# A nanobody interface with a braconid chemosensory protein

The starting design is a nanobody of 124 residues that sits against a largely helical surface of a chemosensory protein from braconid wasps (Braconidae). All structures and outcomes described here come from computational prediction and assessment of the interface, not from measurement.

Target sequence: MKYYGVIVIGIVFAAVSCEELYSDKYDVLNVEEVLAHDELRDTYYNCFMDRGPCAEDADYWKGNFPEAVVTNCRKCTEWQKVAFDKIADWYSSHQPDNWNSLIDKMLQEAKARNIEDRK

Starting nanobody: QVQLVESGGGLVQAGDSLRLACAASGITSRIAKMGWFRQAPGKEREYIARIRVSDGETYYADSVKGRYTISRDNAKNTAYLQMNSLKPEDTANYYCAAHVNIYPGYIPFVYLYWGQGTQVTVSS

Predicted starting complex, target first:
Amino acid sequence: MKYYGVIVIGIVFAAVSCEELYSDKYDVLNVEEVLAHDELRDTYYNCFMDRGPCAEDADYWKGNFPEAVVTNCRKCTEWQKVAFDKIADWYSSHQPDNWNSLIDKMLQEAKARNIEDRK
Amino acid sequence: QVQLVESGGGLVQAGDSLRLACAASGITSRIAKMGWFRQAPGKEREYIARIRVSDGETYYADSVKGRYTISRDNAKNTAYLQMNSLKPEDTANYYCAAHVNIYPGYIPFVYLYWGQGTQVTVSS
């Protein structure tokens, strides 16, 4: 078995990086626990759908979500990518129509804000 | 757009095996996952199995774990569900589902598609 010494080359990439990731401030949410509790889960969904109030973390993510969708999460942290995959899996197994409705709303919102699609 | 067509359903006896197929067409290069859910009369929809295209990782619901096997033929864009040791409780309409990336190259942002279903009836 061969080991590759991966020397961090982040210095070079930091010099050319032009795009910051979304804040990781809320990357502590227990996504599995939220999905398991109907009232809490639906509070987040209703926040995103403009059908209810938003907690601080939901409000932050809601503001970035249309861009995240149309850029395929280019600015997402790795935690956020994993979290969204878990959320999509849950909705595909339990409420697929609600997931598609959310995505449709986010695509419409991105168009309204003139956010450029990723090609 | 992705279109999904299920086949292989039918009437079988308890203990029998049956193999379902789901052929995908359209923008199949964007399919990230394929899977199956079922719905019996008067019951809630149950997501029972899925396979991730990129690495073949699988998921199974506890109700079918050990009896069902999902697989995929990448060249044909076709998912298969091998159902063994069938029970009357497995009687349901079986729907193929696909997670389709909105843009090339990624999960997590997918749009969900499903087919029209194929009926499986297991008599005792």
């Amino acid at each position: 078995m061969k080991y590759y010494g991966v020397i961090v080359i982040g210095i070079v990439f930091a010099a050319v990086s032009c795009e910051e990731l979304y804040s990781d401030k809320y990357d502590v949410l227990n996504v599995e626990e939220v999905l398991a509790h109907d009232e809490l889960r639906d509070t987040y969904y209703n926040c995103f759908m403009d059908r209810g109030p938003c907690a601080e973390d939901a409000d932050y993510w809601k503001g970035n979500f249309p861009e995240a969708v149309v850029t395929n999460c280019r600015k997402c942290t790795e935690w956020q990518k994993v979290a969204f995959d878990k959320i999509a899996d849950w909705y595909s197994s339990h409420q697929p129509d609600n997931w598609n409705s959310l995505i449709d709303k986010m695509l419409q919102e991105a168009k309204a804000r003139n956010i450029e699609d990723r090609k | 757009q992705v279109q999904l067509v299920e086949s292989g359903g039918g009437l079988v006896q308890a203990g029998d095996s049956l193999r379902l197929a789901c052929a995908a067409s359209g923008i199949t290069s964007r399919i990230a996952k394929m899977g199956w859910f079922r719905q019996a009369p008067g019951k809630e929809r149950e997501y029972i199995a899925r396979i991730r295209v990129s690495d073949g990782e699988t998921y199974y619901a506890d109700s079918v774990k050990g009896r069902y096997t999902i697989s995929r033929d990448n060249a044909k864009n076709t998912a298969y569900l091998q159902m063994n040791s069938l029970k009357p409780e497995d009687t349901a309409n079986y729907y193929c589902a696909a997670h389709v990336n909105i843009y090339p190259g990624y999960i997590p942002f997918v749009y969900l598609y499903w087919g029209q279903g194929t009926q499986v009836t297991v008599s005792s």

Numbering is sequential along each chain rather than following an antibody scheme. Residues belong to the nanobody unless identified as the target's.

CDR3 provides most of the contacts, with Phe109 lying among target Phe65, Ala68, Val69, Asn72, Cys73 and Phe84. In CDR1, Lys33 forms salt bridges with target Asp85 and Asp89, while framework residues Arg45, Tyr47 and Trp114 rest around target Ser93, Pro96 and Asp97. Each variant is made from, and compared with, the best design so far, called the parent.

## 1. I102V, Y106R and Y111F

In the parent, Ile102 rests on target Ile103 and Tyr106 grazes target Asn72. Tyr111 lies against target Asn100, Ile103 and Asp104, hydrogen bonding to the last. Binding by this variant is predicted to trail that of the parent. No reliable pose emerges, so new contacts cannot be described. Removing the Tyr111 hydroxyl may contribute, but the three mutations are not separable.

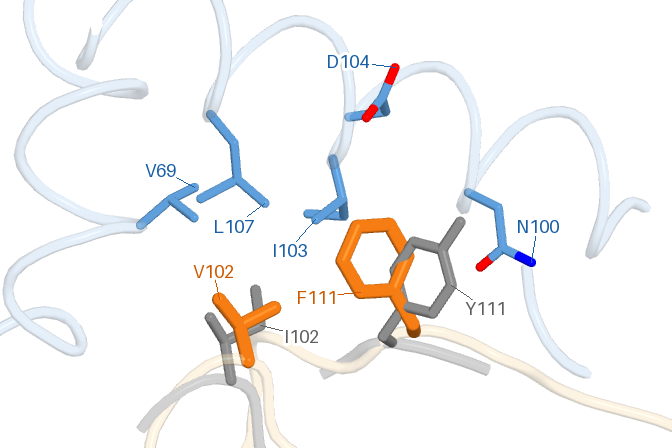
Y111F and I102V near target Asn100, Ile103 and Asp104, with old side chains in gray, new ones in orange and target residues in blue. Each close-up shows one of several predicted models, with close polar atoms joined by dashes; some don't hold up in repeat predictions, and the text doesn't count them.

## 2. I107Y

Ile107 makes only marginal contact with target Asp85. The result for I107Y is likely better binding, and the mutation is carried forward. Tyrosine packs against that aspartate, suggesting that a longer, partly polar side chain suits this charged surface better than isoleucine.

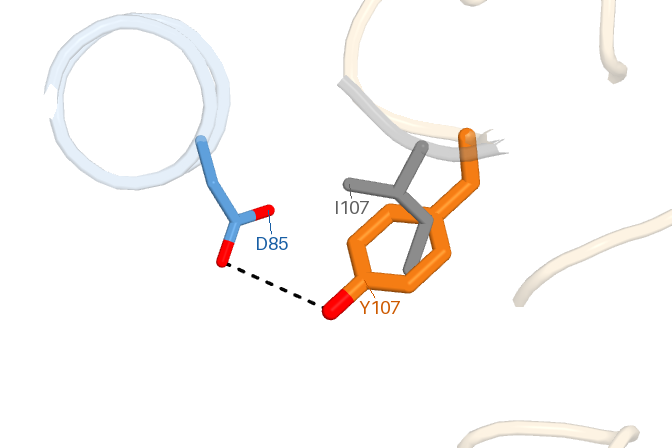
I107Y beside target Asp85.

## 3. P108S, F109Y and Y111D

Pro108 contacts target Phe84 and Asp85, Phe109 occupies the neighboring hydrophobic patch, and Tyr111 bonds to target Asp104. Predicted binding deteriorates sharply, and the variant cannot be placed with confidence. A hydroxyl in the hydrophobic patch, a carboxylate near target Asp104 and a more flexible loop are all plausible liabilities.

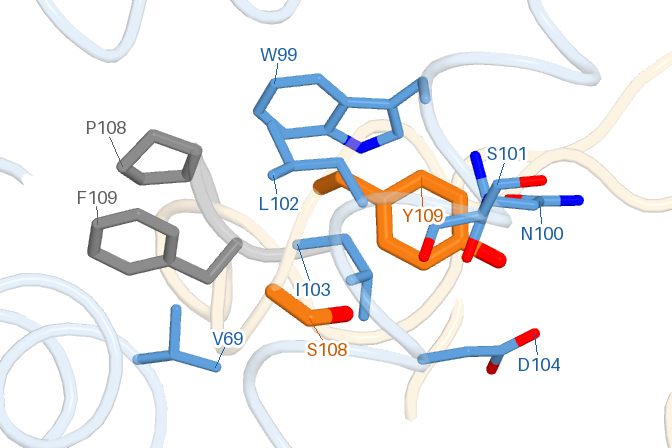
F109Y and P108S, with the variant laid onto the parent's pose, shown with target Val69, Trp99, Asn100 and Ile103.

## 4. H99Y and L112I

His99 now only brushes target Asp89 and Ser92. Leu112 contacts target Ser92, Pro96, Trp99 and Asn100, with a backbone hydrogen bond to the last. The variant's predicted binding surpasses the parent's, and both mutations are retained.

Tyr99 packs on target Ser92, and framework Phe37 gains contact with target Ser93. Ile112 keeps the backbone bond and the packing on target Ser92 and Pro96. The larger ring may fill this edge of the interface better, although its effect is not isolated.

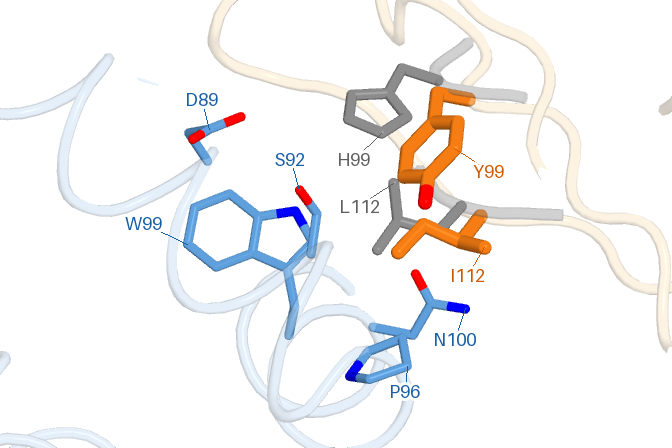
L112I and H99Y near target Asp89, Ser92, Pro96, Trp99 and Asn100.

## 5. Y99T, Y111R and I112L

Tyr99 and Ile112 both contact target Ser92, while Tyr111 spans target Asn100, Ile103 and Asp104. In short, binding is likely worse. Thr99 scarcely reaches target Ser92, and Leu112 no longer packs on it. Arg111 forms a salt bridge with target Asp104 but leaves target Ile103. The new charge pair apparently fails to compensate for the combined loss of packing.

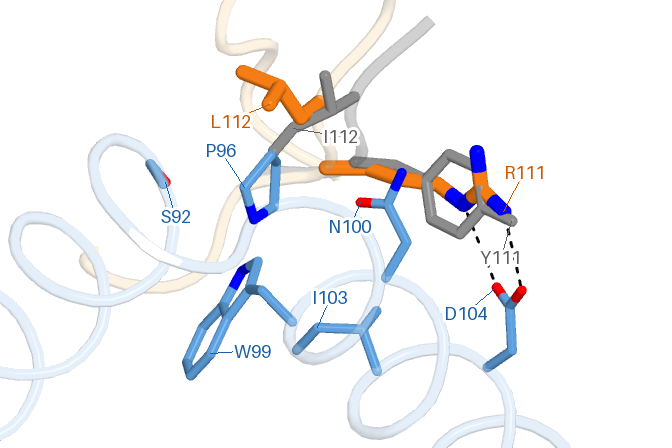
I112L and Y111R near target Ser92, Pro96, Asn100, Ile103 and Asp104.

## 6. Y103K and Y111D

Tyr103 rests on target Val70, and Tyr111 holds its hydrogen bond to target Asp104. Modelled binding falls far below the parent's, with no dependable pose. As in variant 3, an aromatic ring gives way to a carboxylate beside an acidic target residue. Repulsion and lost packing could explain both results, though Y103K may also contribute here.

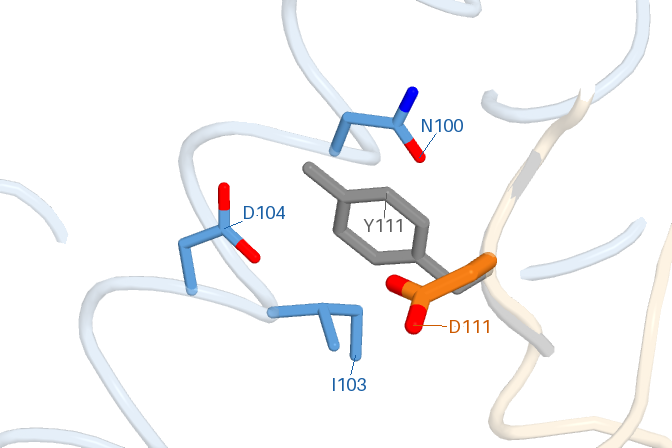
Y111D beside target Asn100, Ile103 and Asp104.

## 7. Y106S and V110F

Tyr106 packs against target Asn72, whereas Val110 contributes only a backbone hydrogen bond to target Trp99. This variant is expected to bind better than the parent and replaces it.

Phe110 preserves the bond and adds packing on target Ala88, Ser92 and Trp99, while framework Arg45 gains a salt bridge with target Asp97. Ser106 only grazes target Asn72. The ring probably covers surface that valine cannot reach, but the credit belongs to the pair.

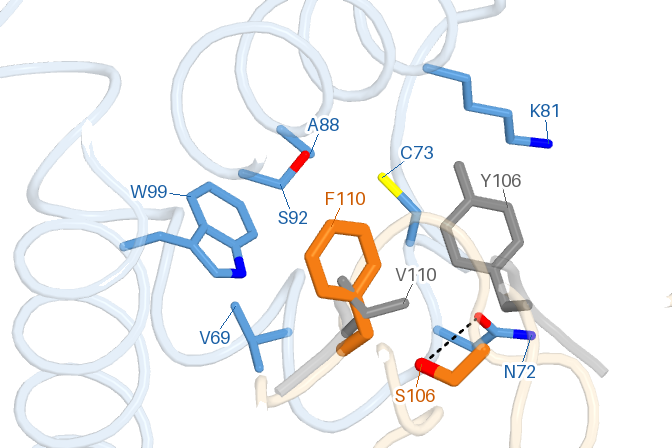
V110F and Y106S with target Asn72, Ala88, Ser92 and Trp99.

## 8. I102L, Y103D and P108R

Ile102 contacts target Ile103, Tyr103 contacts target Val70, and Pro108 lies on target Phe84 and Asp85. The computed result is better binding, and all three mutations pass into the parent.

Arg108 packs on target Lys81 and Asp85, forms a salt bridge with the latter, and makes a backbone hydrogen bond to target Asn72. Leu102 stays on target Ile103, while Asp103 has no persistent partner. Phe109 also gains contact with target Asn72 and Ile103. Arginine is the likeliest contributor, since it supplies a complementary charge that proline lacks.

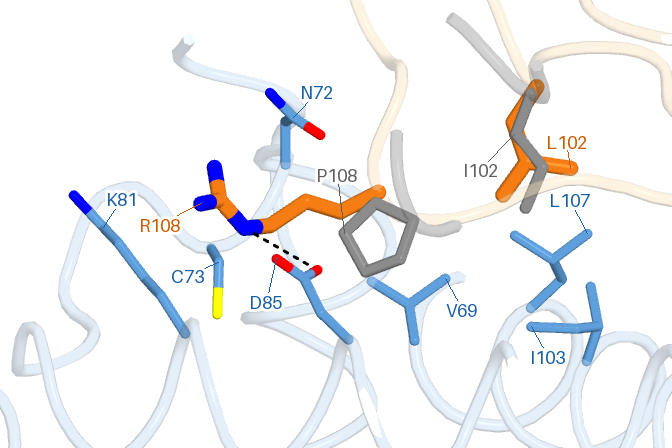
P108R and I102L near target Asn72, Lys81, Asp85 and Ile103.

## 9. Y107R and F110V

Tyr107 now makes a backbone hydrogen bond to target Asn72, and Phe110 covers target Ala88, Ser92 and Trp99. Predicted binding declines relative to the parent.

Both positions keep their backbone bonds, but Val110 loses the ring's packing. The Arg45 salt bridge also disappears, as do the contacts of Phe109 with target Ile103 and of Ile112 with target Trp99. Together with variant 7, this suggests that Phe110 helps seat its neighbors, although Y107R may share responsibility.

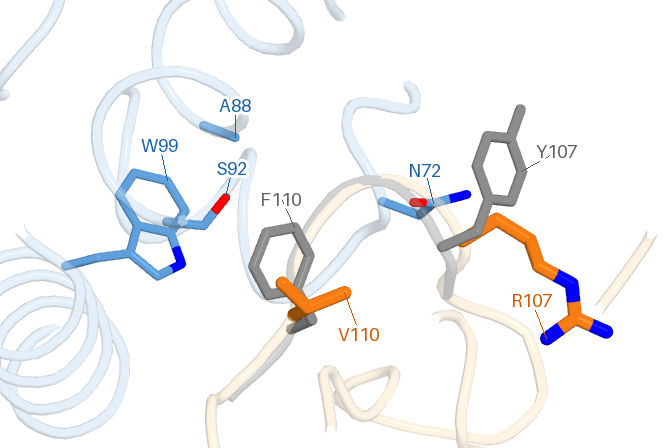
F110V and Y107R with target Asn72, Ala88, Ser92 and Trp99.

## 10. D103R

Asp103 has no lasting contact with the target. Binding by the D103R variant is predicted to resemble that of the parent, which is retained. Arg103 forms a salt bridge with target Asp117, near the end of the chain. Such a peripheral pair may gain little over leaving both charges in water.

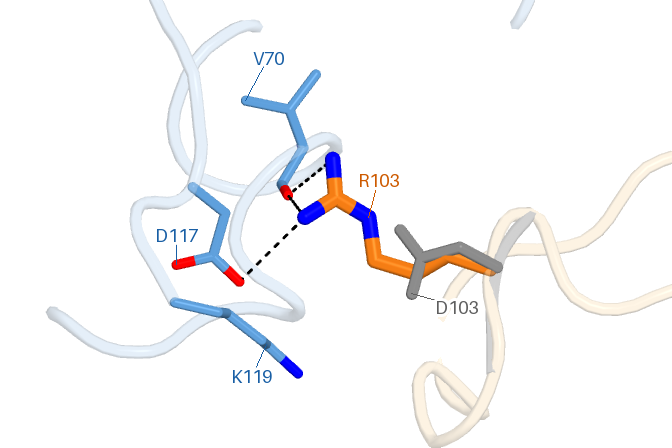
D103R near target Val70, Asp117 and Lys119.

## 11. D103E and F109D

Asp103 remains unpaired, while Phe109 contacts target Phe65, Ala68, Val69, Asn72, Cys73, Phe84, Trp99 and Ile103. Here the likely outcome is much worse binding.

Glu103 is also unpaired, and Asp109 retains only target Val69 and Phe84. Arg108 gains contact with target Phe84, but both it and Tyr107 lose their backbone bonds to target Asn72. Because position 103 tolerates even charge reversal, the probable cause is a short, charged side chain in the hydrophobic patch.

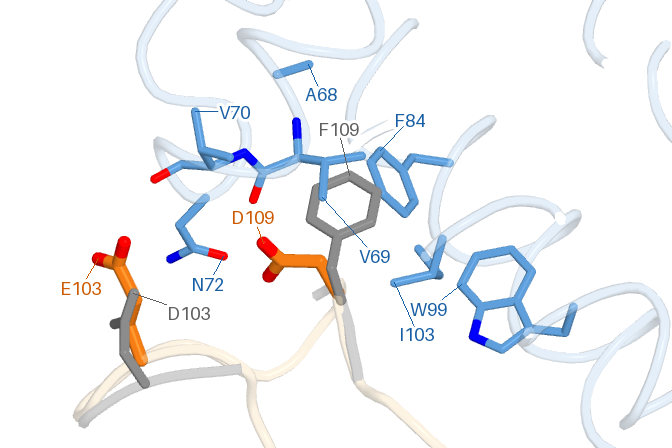
F109D and D103E with target Ala68, Val69, Asn72, Phe84, Trp99 and Ile103.

## 12. R108E

Arg108 pairs with target Asp85, packs on target Lys81 and bonds through its backbone to target Asn72. Modelled binding weakens with R108E, and the parent stands.

Glu108 makes only glancing contacts, and Ser106, Tyr107 and Phe109 all lose their hold on target Asn72. This single mutation supports a role for arginine itself. Glutamate is probably repelled by target Asp85, displacing the adjoining loop.

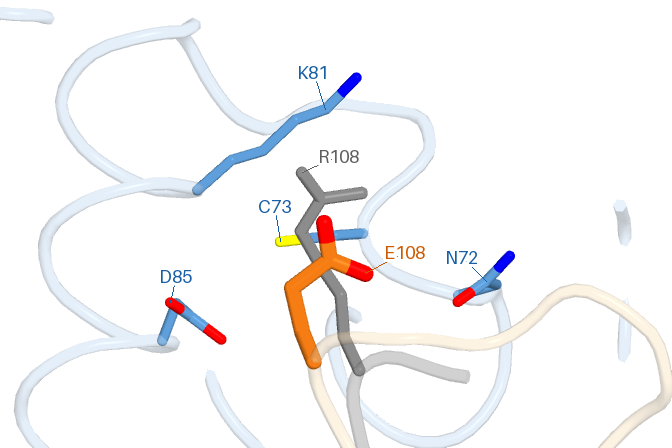
R108E near target Asn72, Cys73, Lys81 and Asp85.

## 13. Y111F and I112T

Tyr111 hydrogen bonds to target Asp104, and Ile112 packs on target Ser92, Pro96 and Trp99. The variant is predicted to bind far less well than the parent.

Phe111 keeps the ring's packing and reaches target Leu107, but lacks the hydrogen bond. Thr112 preserves its backbone bond yet packs only on target Pro96, and Arg108 loses packing on target Asp85. The missing hydroxyl at 111 and the smaller, more polar residue at 112 may both matter.

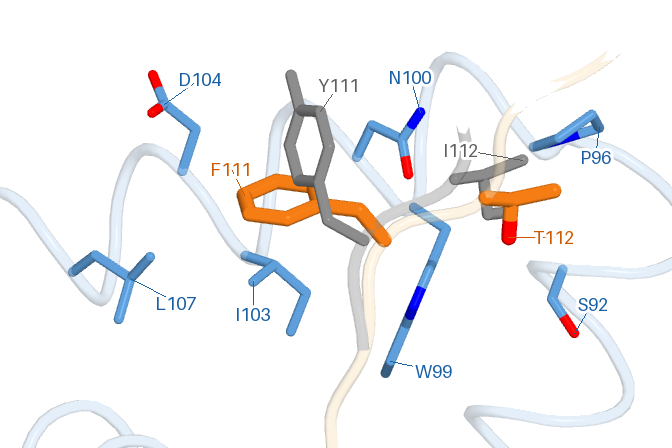
Y111F and I112T near target Ser92, Pro96, Trp99, Asp104 and Leu107.

## 14. Y107L and F109M

Tyr107 bonds through its backbone to target Asn72, and Phe109 fills the hydrophobic patch. The forecast for this pair is worse binding.

Leu107 only brushes target Asn72, and Ser106 loses contact with it, although Arg108 gains target Phe84. Met109 retains target Val69, Asn72, Cys73 and Phe84 but misses the rest of the patch. Hydrophobicity alone thus seems insufficient, with a flexible chain covering less than a ring, though Y107L is a confounding change.

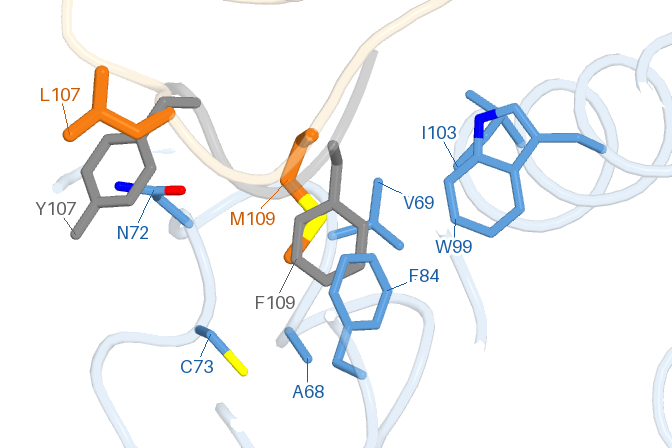
F109M and Y107L with target Ala68, Val69, Asn72, Phe84, Trp99 and Ile103.

## 15. F109L, Y111N and I112Y

Phe109 sits in the hydrophobic patch, Tyr111 bonds to target Asp104, and Ile112 lies against target Ser92, Pro96 and Trp99. Predicted binding drops steeply, and no trustworthy pose is obtained. Loss of two contacting rings and crowding at 112 are possible causes, but there are no new contacts to distinguish them.

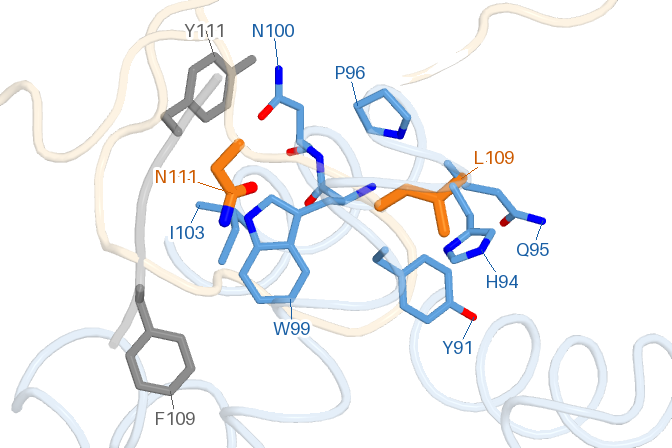
F109L and Y111N, with the variant laid onto the parent's pose, shown with target Pro96, Trp99, Asn100 and Ile103.

## The resulting design and what the target favors

The best design overall is variant 8, which carries H99Y, I102L, Y103D, Y106S, I107Y, P108R, V110F and L112I. Its interface is modelled with confidence, and its predicted binding is far better than that of the starting nanobody.

Final nanobody: QVQLVESGGGLVQAGDSLRLACAASGITSRIAKMGWFRQAPGKEREYIARIRVSDGETYYADSVKGRYTISRDNAKNTAYLQMNSLKPEDTANYYCAAYVNLDPGSYRFFYIYWGQGTQVTVSS

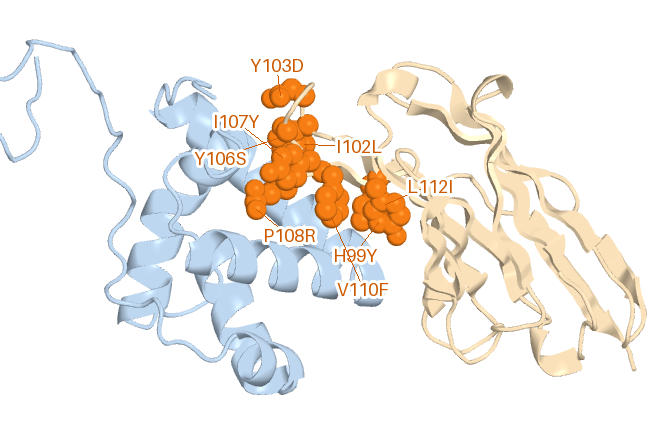
The whole final complex, with the target in pale blue, the nanobody in pale orange and side chains that differ from the start as orange spheres.

The predictions favor an interface carried by CDR3 positions 108 to 112. Arginine suits 108, opposite target Asp85. Phenylalanine suits both 109, in the patch around target Val69 and Phe84, and 110, against target Ala88 and Trp99. Tyrosine at 111 combines packing on target Ile103 with a hydrogen bond to target Asp104, and isoleucine at 112 fits against target Pro96. Every variant replacing Phe109 or Tyr111 is predicted to bind worse, although each also carries other mutations.

Around this core, the models favor tyrosine at 99 and 107 and a loop shape that preserves backbone bonds to target Asn72, Trp99 and Asn100. Framework Phe37, Arg45, Tyr47 and Trp114 add support around target Ser93, Pro96 and Asp97, while position 103 accepts either charge. The predictions argue against acidic residues at 108, 109 or 111, against shrinking the aromatic side chains of the core, and against trading close packing for an additional salt bridge.